**Notes on an antibody Fv against Pcc1**

Target, transcription factor Pcc1 from Nitrososphaera (possibly one domain of it): MKSYRAKIRVSAKSSRVAASIHDALAPDLKRLPKTEGRAAISLKNSDIIFDIETPDIASLRASINSYIRLADASYKCIVTAASNN

Starting Fv, VH and VL, each chain numbered sequentially: VH: EVQLVESGAEVKKPGASVKVSCKASGYTFTSYAMHWVRQAPGQRLEWMGWILAAVDITKYSQKFQDRVTITRDTSASTAYMELSSLRSEDTAIYYCARGGIELDFDPDDDPPPDFEYWGQGTLVTVSS VL: QSALTQPASVSGSPGQSITISCTGTSSDVLAYFYVSWFQQHPGKAPKLMLYDDSKRPSGVSSRFSGSKSGNTASLTISGLQAEDEADYYCSSETSLFTWVFGGGTKLTVL

Every structure and outcome below is computed: the calls reflect how good each interface is predicted to be, and no experiment stands behind them.

1. The first variant carries two swaps, VH V55I and VL L96N. V55, in CDR-H2, packs against the target's I57, L60, R61 and I64, and its backbone H-bonds to R61. L96, in CDR-L3, packs against the target's V10, A71, D72 and Y75, with a backbone H-bond to D72. Logged V55I with L96N. Predicted affinity for the target: much worsened. The starting design stays the baseline. Neither new residue has a reliably modelled position. Polar N96 probably suits the greasy surroundings of V10, A71 and Y75 poorly, but the pair is not separated here.

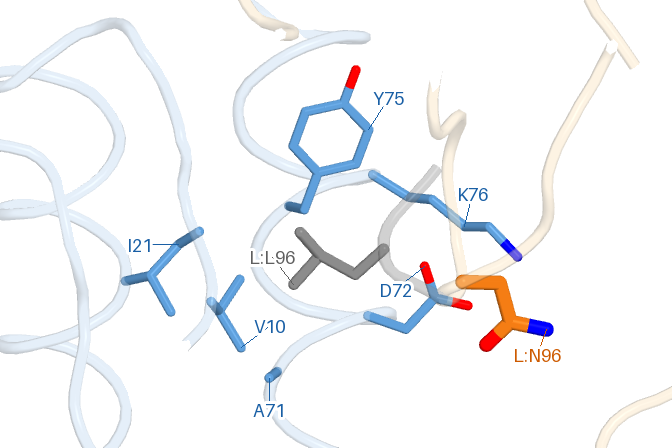
VL L96N laid onto the earlier design's pose, with target V10, I21, A71, D72, Y75 and K76; old side chain gray, new one orange, target residues blue. Dashes in these pictures mark polar contacts in a single prediction; the discussion ignores those that don't recur across predictions.

2. This variant combines VH D109N, VL A31R and VL L96V. D109, in CDR-H3, makes a backbone H-bond to the target's R9. A31, in CDR-L1, only grazes K13, and L96 has the contacts given above. When the three swaps are introduced into the baseline, predicted binding to the target improves, and the variant becomes the new baseline. V96 keeps the D72 backbone H-bond and the packing on V10, A71 and D72, but gives up Y75. R31 has only marginal contact with K13 and S14, and N109 has no steady partner. The listed contacts do not explain the gain, nor do they show which swap brings it.

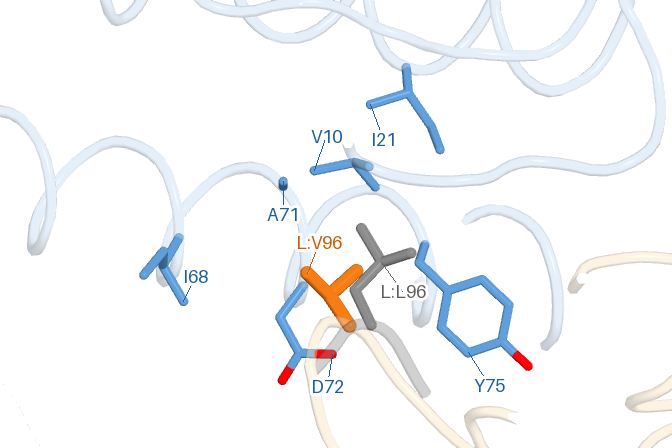
VL L96V with target V10, I21, I68, A71, D72 and Y75.

3. Two VH swaps come together, I57T in CDR-H2 and F105L in CDR-H3. I57 packs against the target's R61, I64 and N65, while F105 packs against K7. One would expect the I57T, F105L variant, compared with the baseline, to bind the target more weakly. The baseline stands. T57 trades its packing for an H-bond to N65, and L105 finds no steady contact. Lost hydrophobic cover at both positions is a plausible reason, though their shares are unknown.

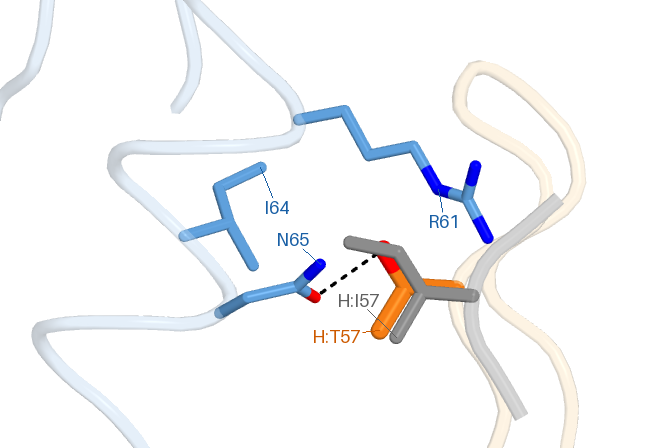
VH I57T with target R61, I64 and N65.

4. A single swap, VL V96I, enlarges the CDR-L3 residue that packs against the target's V10, A71 and D72 and makes a backbone H-bond to D72. Tagged V96I; the binder is now predicted to bind the target as before. The baseline is kept. I96 holds the backbone H-bond, regains Y75 and loses A71, while VH W50 loses its packing on I68. Valine and isoleucine are both aliphatic, which probably explains why the swap is tolerated.

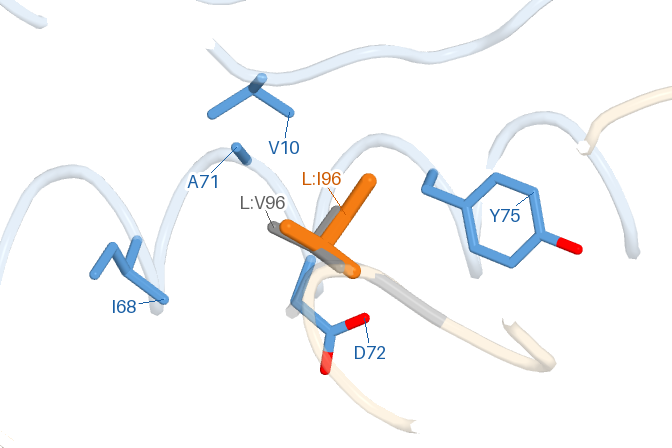
VL V96I with target V10, I68, A71, D72 and Y75.

5. Three swaps arrive together: VH F105Y, VL Y32R and VL F33L. F105 packs against the target's K7. Y32, in CDR-L1, packs against V17, Y75 and V79 and shares a backbone-to-backbone H-bond with K13. Its neighbour F33 packs against Y75. After these swaps, the binder is predicted to hold on to the target far more loosely than the baseline does, so the baseline remains. None of the three new residues is placed with confidence. R32 would bring positive charge close to the target's K13, a likely penalty, but the other two swaps may also contribute.

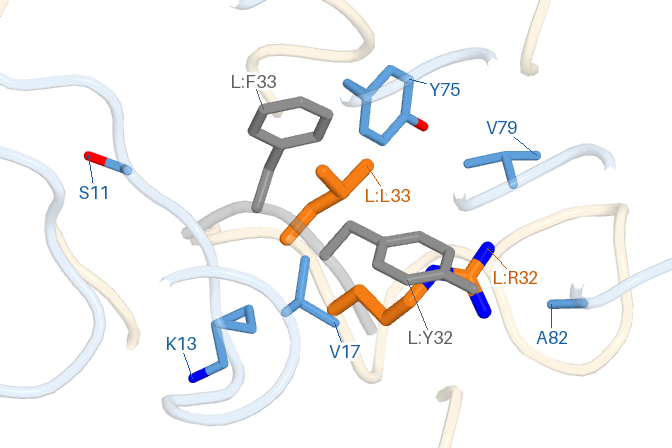
VL Y32R and F33L laid onto the earlier design's pose, with target S11, K13, V17, Y75, V79 and A82.

6. Here the only swap is VL E93R in CDR-L3, where E93 makes slight contact with the target's S11. Logged E93R. Predicted affinity for the target: improved. This variant becomes the baseline. R93 itself merely brushes V10. The larger changes are in VH: E102 forms a salt bridge with R9, P107 packs against K44, and the backbone of N109 H-bonds to R9. Against that, VL D53 loses its salt bridge with K13. The new VH contacts may account for the gain, but how a swap in VL leads to them is not clear.

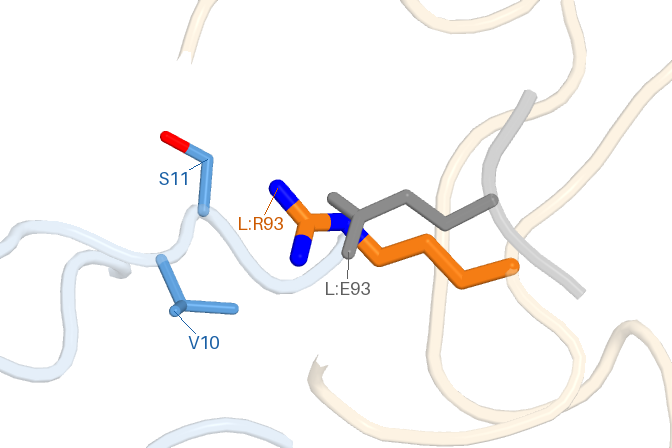
VL E93R with target V10 and S11.

7. The swaps are VH F105W and VL R93I. In the current baseline F105 packs against the target's K7, I8, R9 and I49, while R93 barely meets V10. When both are introduced into the baseline, predicted binding to the target declines sharply, and the baseline is unchanged. W105 reaches only K7 and I49, and I93 has no steady contact. P107 also leaves K44, and N109 loses its backbone H-bond to R9. The larger tryptophan seems to fit less well than phenylalanine, but the loss of R93 could matter too.

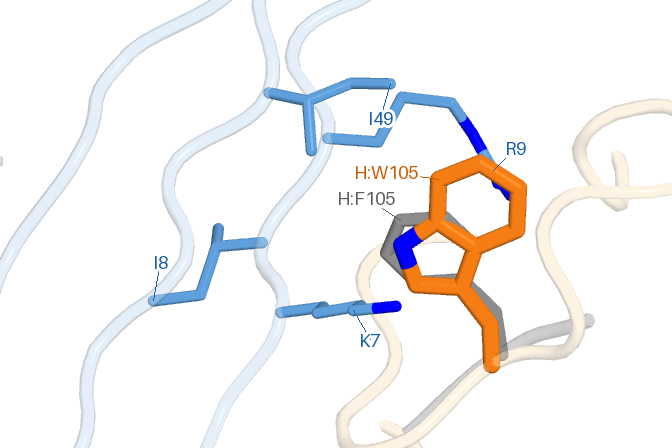
VH F105W with target K7, I8, R9 and I49.

8. Three CDR-H3 swaps are combined in VH: L103Y, D106A and N109F. L103 shares a backbone-to-backbone H-bond with the target's K7 and packs against I8. D106 sits at the edge of R9, and N109 makes a backbone H-bond to R9. One would expect the L103Y, D106A, N109F variant, compared with the baseline, to bind the target more weakly. It is not carried forward. Y103 packs against A6 instead, and neither A106 nor F109 has a steady contact. D110 gains a salt bridge with R9, but E102 loses one, and F105 pulls away from I8 and R9. This weaker hold on the I8 and R9 stretch may explain the result, without singling out a swap.

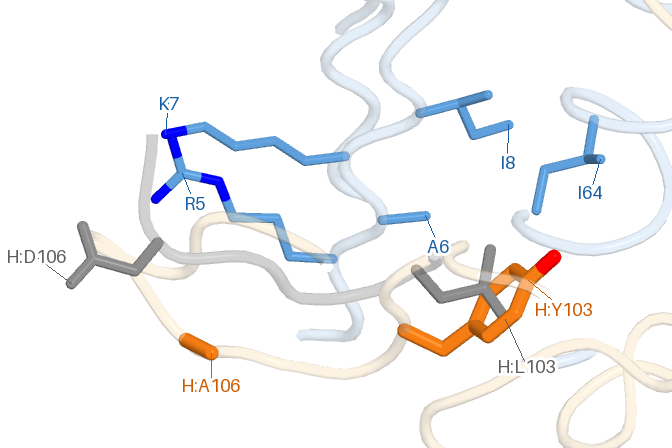
VH L103Y and D106A with target R5, A6, K7, I8 and I64.

9. Two neighbouring CDR-L1 residues change, VL S27W and VL D28Y. S27 has no steady contact with the target, and D28 packs against V79. Tagged S27W and D28Y; the binder is now predicted to bind the target more readily, and this variant is the new baseline. W27 packs against V79, A82 and S83 and H-bonds to S83, while Y28 keeps the packing on V79. The likely reason is added aromatic cover over the nonpolar V79 and A82, most visibly from W27, though the two swaps are not tested apart.

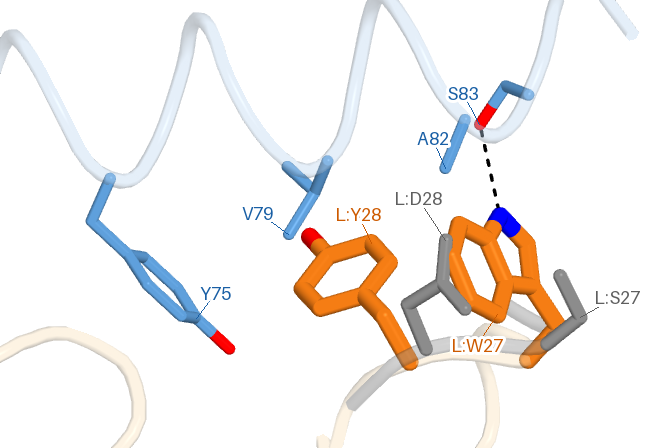
VL D28Y and S27W with target Y75, V79, A82 and S83.

10. VH I101W is a lone swap in CDR-H3, at a residue that touches the target's I8 and R9 only lightly. After I101W, the binder is predicted to hold on to the target far more loosely than the baseline does. The baseline stays. W101 has no dependable modelled position, so there are no new contacts to read. Tryptophan is much larger than isoleucine, and lack of room is a reasonable guess.

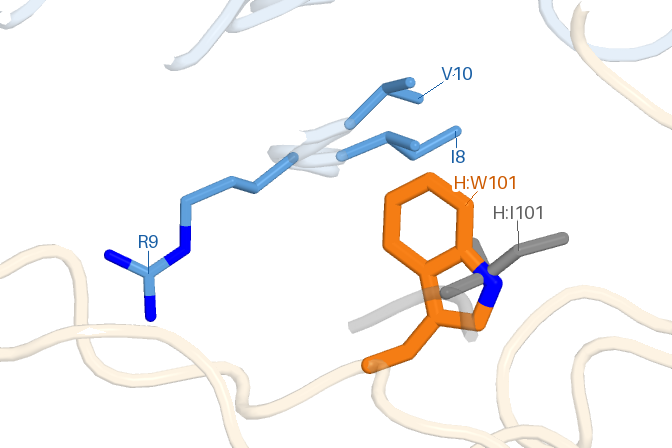
VH I101W laid onto the earlier design's pose, with target I8, R9 and V10.

11. VH P111W, again alone, sits late in CDR-H3, where P111 packs against the target's R9. Logged P111W. Predicted affinity for the target: worsened. The baseline is retained. W111 still packs against R9 and adds a backbone H-bond to it, so the local contact looks richer. Elsewhere F105 loses I8, P107 loses K44, and N109 loses its backbone H-bond to R9. The bulkier side chain may disturb the rest of the loop at more cost than it repays.

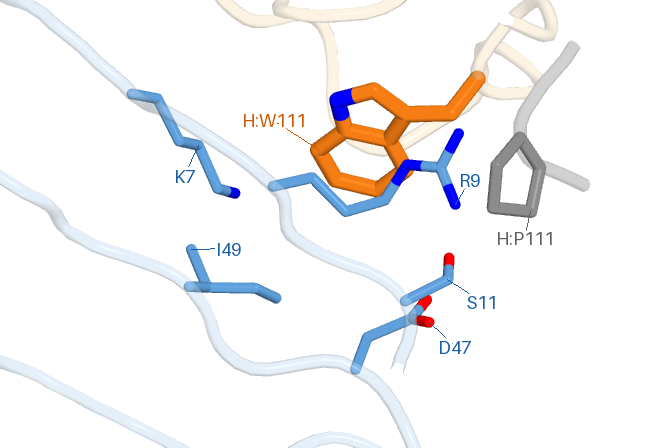
VH P111W with target K7, R9, S11, D47 and I49.

12. The swaps are VL Y28R and VL F97Y. Y28 packs against the target's V79. F97, in CDR-L3, packs against I8, V10, I68, A71 and D72, with a backbone H-bond to D72. When both are introduced into the baseline, predicted binding to the target declines sharply, and the baseline carries on. Neither new residue is modelled with confidence. Tyrosine adds a polar hydroxyl where F97 meets a largely nonpolar patch, which may hurt, but Y28R also removes an aromatic ring and the two are not separated.

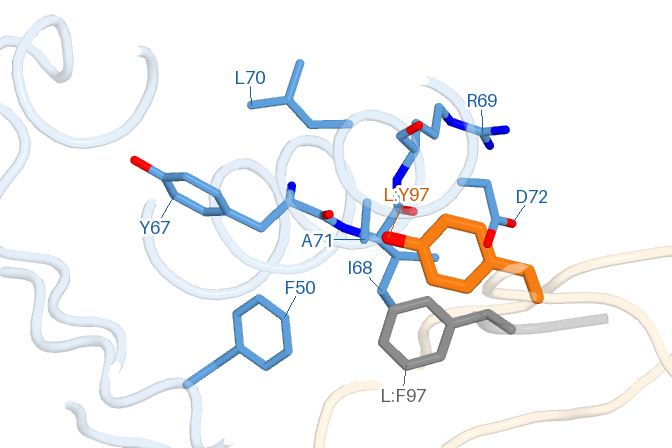
VL F97Y laid onto the earlier design's pose, with target F50, Y67, I68, R69, L70, A71 and D72.

13. VH F105D is tested by itself. F105 packs against the target's K7, I8, R9 and I49 and makes a backbone H-bond to K7. One would expect the F105D variant, compared with the baseline, to bind the target far more weakly. The baseline holds. D105 scarcely meets K7, and the rest of the packing is gone. Opposite charge near K7 and R9 apparently does not make up for the lost aromatic, hydrophobic contact.

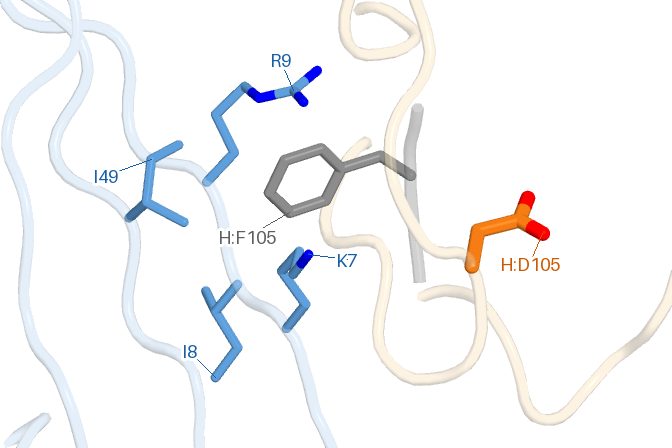
VH F105D with target K7, I8, R9 and I49.

14. This variant joins VH V55M, VH D106Y and VL Y34T. V55 packs against the target's I64 and makes a backbone H-bond to R61. D106 lies at the fringe of R9, and Y34, in CDR-L1, packs against A12 and K13. Tagged V55M, D106Y and Y34T; the binder is now predicted to bind the target far less readily. The baseline does not move. M55 keeps its H-bond and packs more widely, on I57, L60, R61 and I64. Y106 has no steady contact, T34 packs only against S11, and VH E102 loses its salt bridge with R9. That lost charge pairing may contribute, but the blame cannot be divided among the swaps.

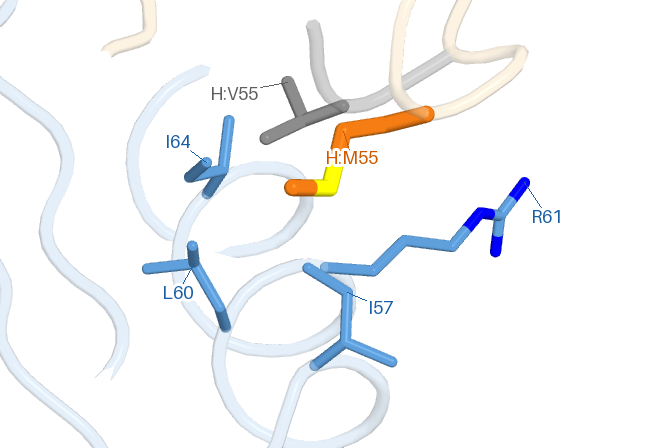
VH V55M with target I57, L60, R61 and I64.

15. Three VL swaps come together: R31A, R93Y and V96L. R31 grazes the target's K13 and V17, and R93 grazes V10 and S11. V96 packs against V10, A71 and Y75 and makes a backbone H-bond to D72. After these swaps, the binder is predicted to hold on to the target far more loosely than the baseline does, and the baseline is kept. L96 keeps the H-bond and packs more broadly, adding A12 and D72. Y93 packs against K13, while A31 touches nothing steadily. The local contacts mostly grow, so they do not explain the loss.

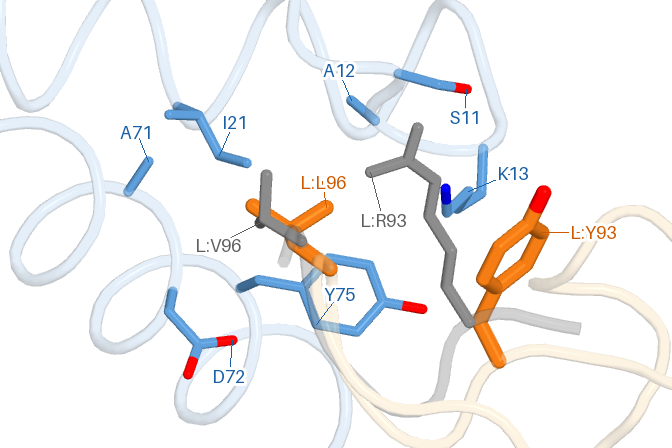
VL V96L and R93Y with target S11, A12, K13, I21, A71, D72 and Y75.

16. VH I57L is a single swap in CDR-H2, at the residue that packs against the target's R61, I64 and N65. Logged I57L. Predicted affinity for the target: maintained. The baseline stays in place. L57 keeps I64 and N65 but leaves R61, which V55 now packs against. Leucine and isoleucine are similar in size and greasiness, the probable reason for so little change.

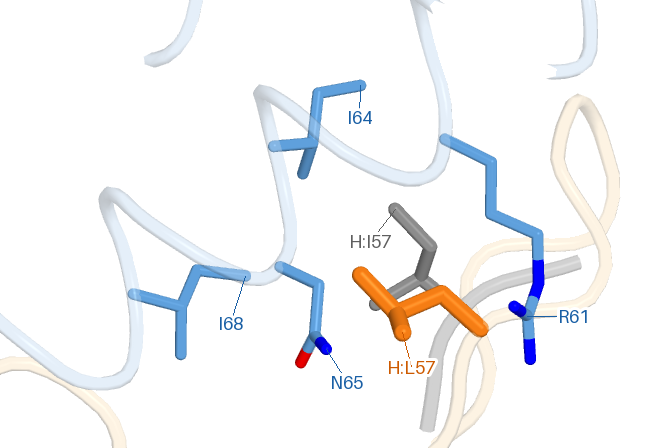
VH I57L with target R61, I64, N65 and I68.

17. The swaps are VH D104Q, VL F33R and VL F97M. D104 shares a backbone-to-backbone H-bond with the target's K7. F33 packs against I21 and Y75, and F97 against I8, V10, I68, A71 and D72, with its backbone H-bond to D72. When all three are introduced into the baseline, predicted binding to the target declines sharply, and the baseline is not replaced. The modelled pose shifts. Q104 now pairs with R5, R33 keeps only Y75, and M97 keeps only I68, without the D72 H-bond. Loss of aromatic packing in VL is a likely factor, shared in unknown proportion.

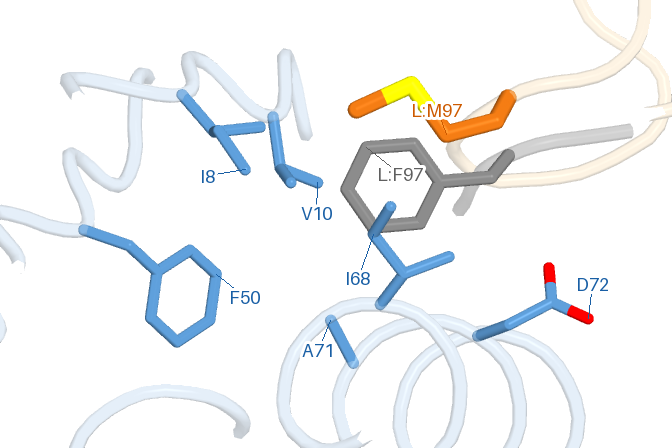
VL F97M with target I8, V10, F50, I68, A71 and D72.

The best design overall is the variant from paragraph 9. It carries VH D109N and VL S27W, D28Y, A31R, E93R and L96V, and is predicted to bind far better than the starting Fv: VH: EVQLVESGAEVKKPGASVKVSCKASGYTFTSYAMHWVRQAPGQRLEWMGWILAAVDITKYSQKFQDRVTITRDTSASTAYMELSSLRSEDTAIYYCARGGIELDFDPDNDPPPDFEYWGQGTLVTVSS VL: QSALTQPASVSGSPGQSITISCTGTSWYVLRYFYVSWFQQHPGKAPKLMLYDDSKRPSGVSSRFSGSKSGNTASLTISGLQAEDEADYYCSSRTSVFTWVFGGGTKLTVL

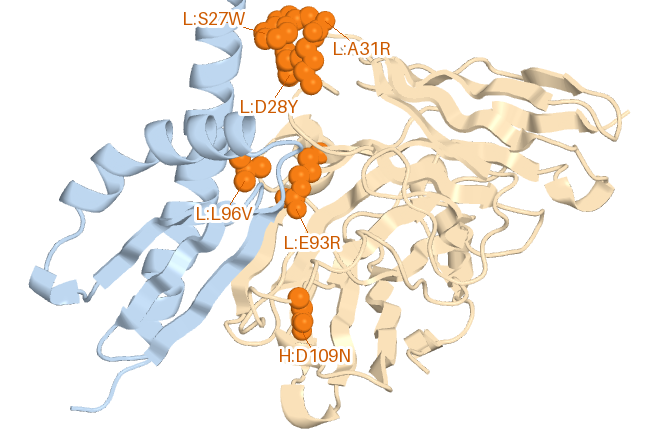
The whole final complex, target pale blue and binder pale orange, with side chains that differ from the start as orange spheres.

For this target, the predictions favor a hydrophobic core flanked by matched charges. VH 105 wants phenylalanine against K7, I8, R9 and I49: aspartate fails alone, and leucine, tyrosine and tryptophan appear only in weaker combinations. VL 97 likewise favors phenylalanine, though tyrosine and methionine were each tried only alongside other swaps. VL 96 suits valine or isoleucine, with a backbone H-bond to D72, and polar asparagine is doubtful. VH 57 accepts isoleucine or leucine over I64 and N65.

In CDR-L1, aromatic residues at VL 27 and 28 look useful over V79 and A82, and those at VL 32 and 33 are best kept, as arginine at either appears only in much weaker combinations. VL 93 prefers arginine to glutamate, for reasons the contacts leave open. Acidic VH residues can pair with the target's R9 and K44, and VH K59 with its D72, but charge should not replace the central packing. Tryptophan is best avoided at VH 101 and 111, where it weakens predicted binding by itself.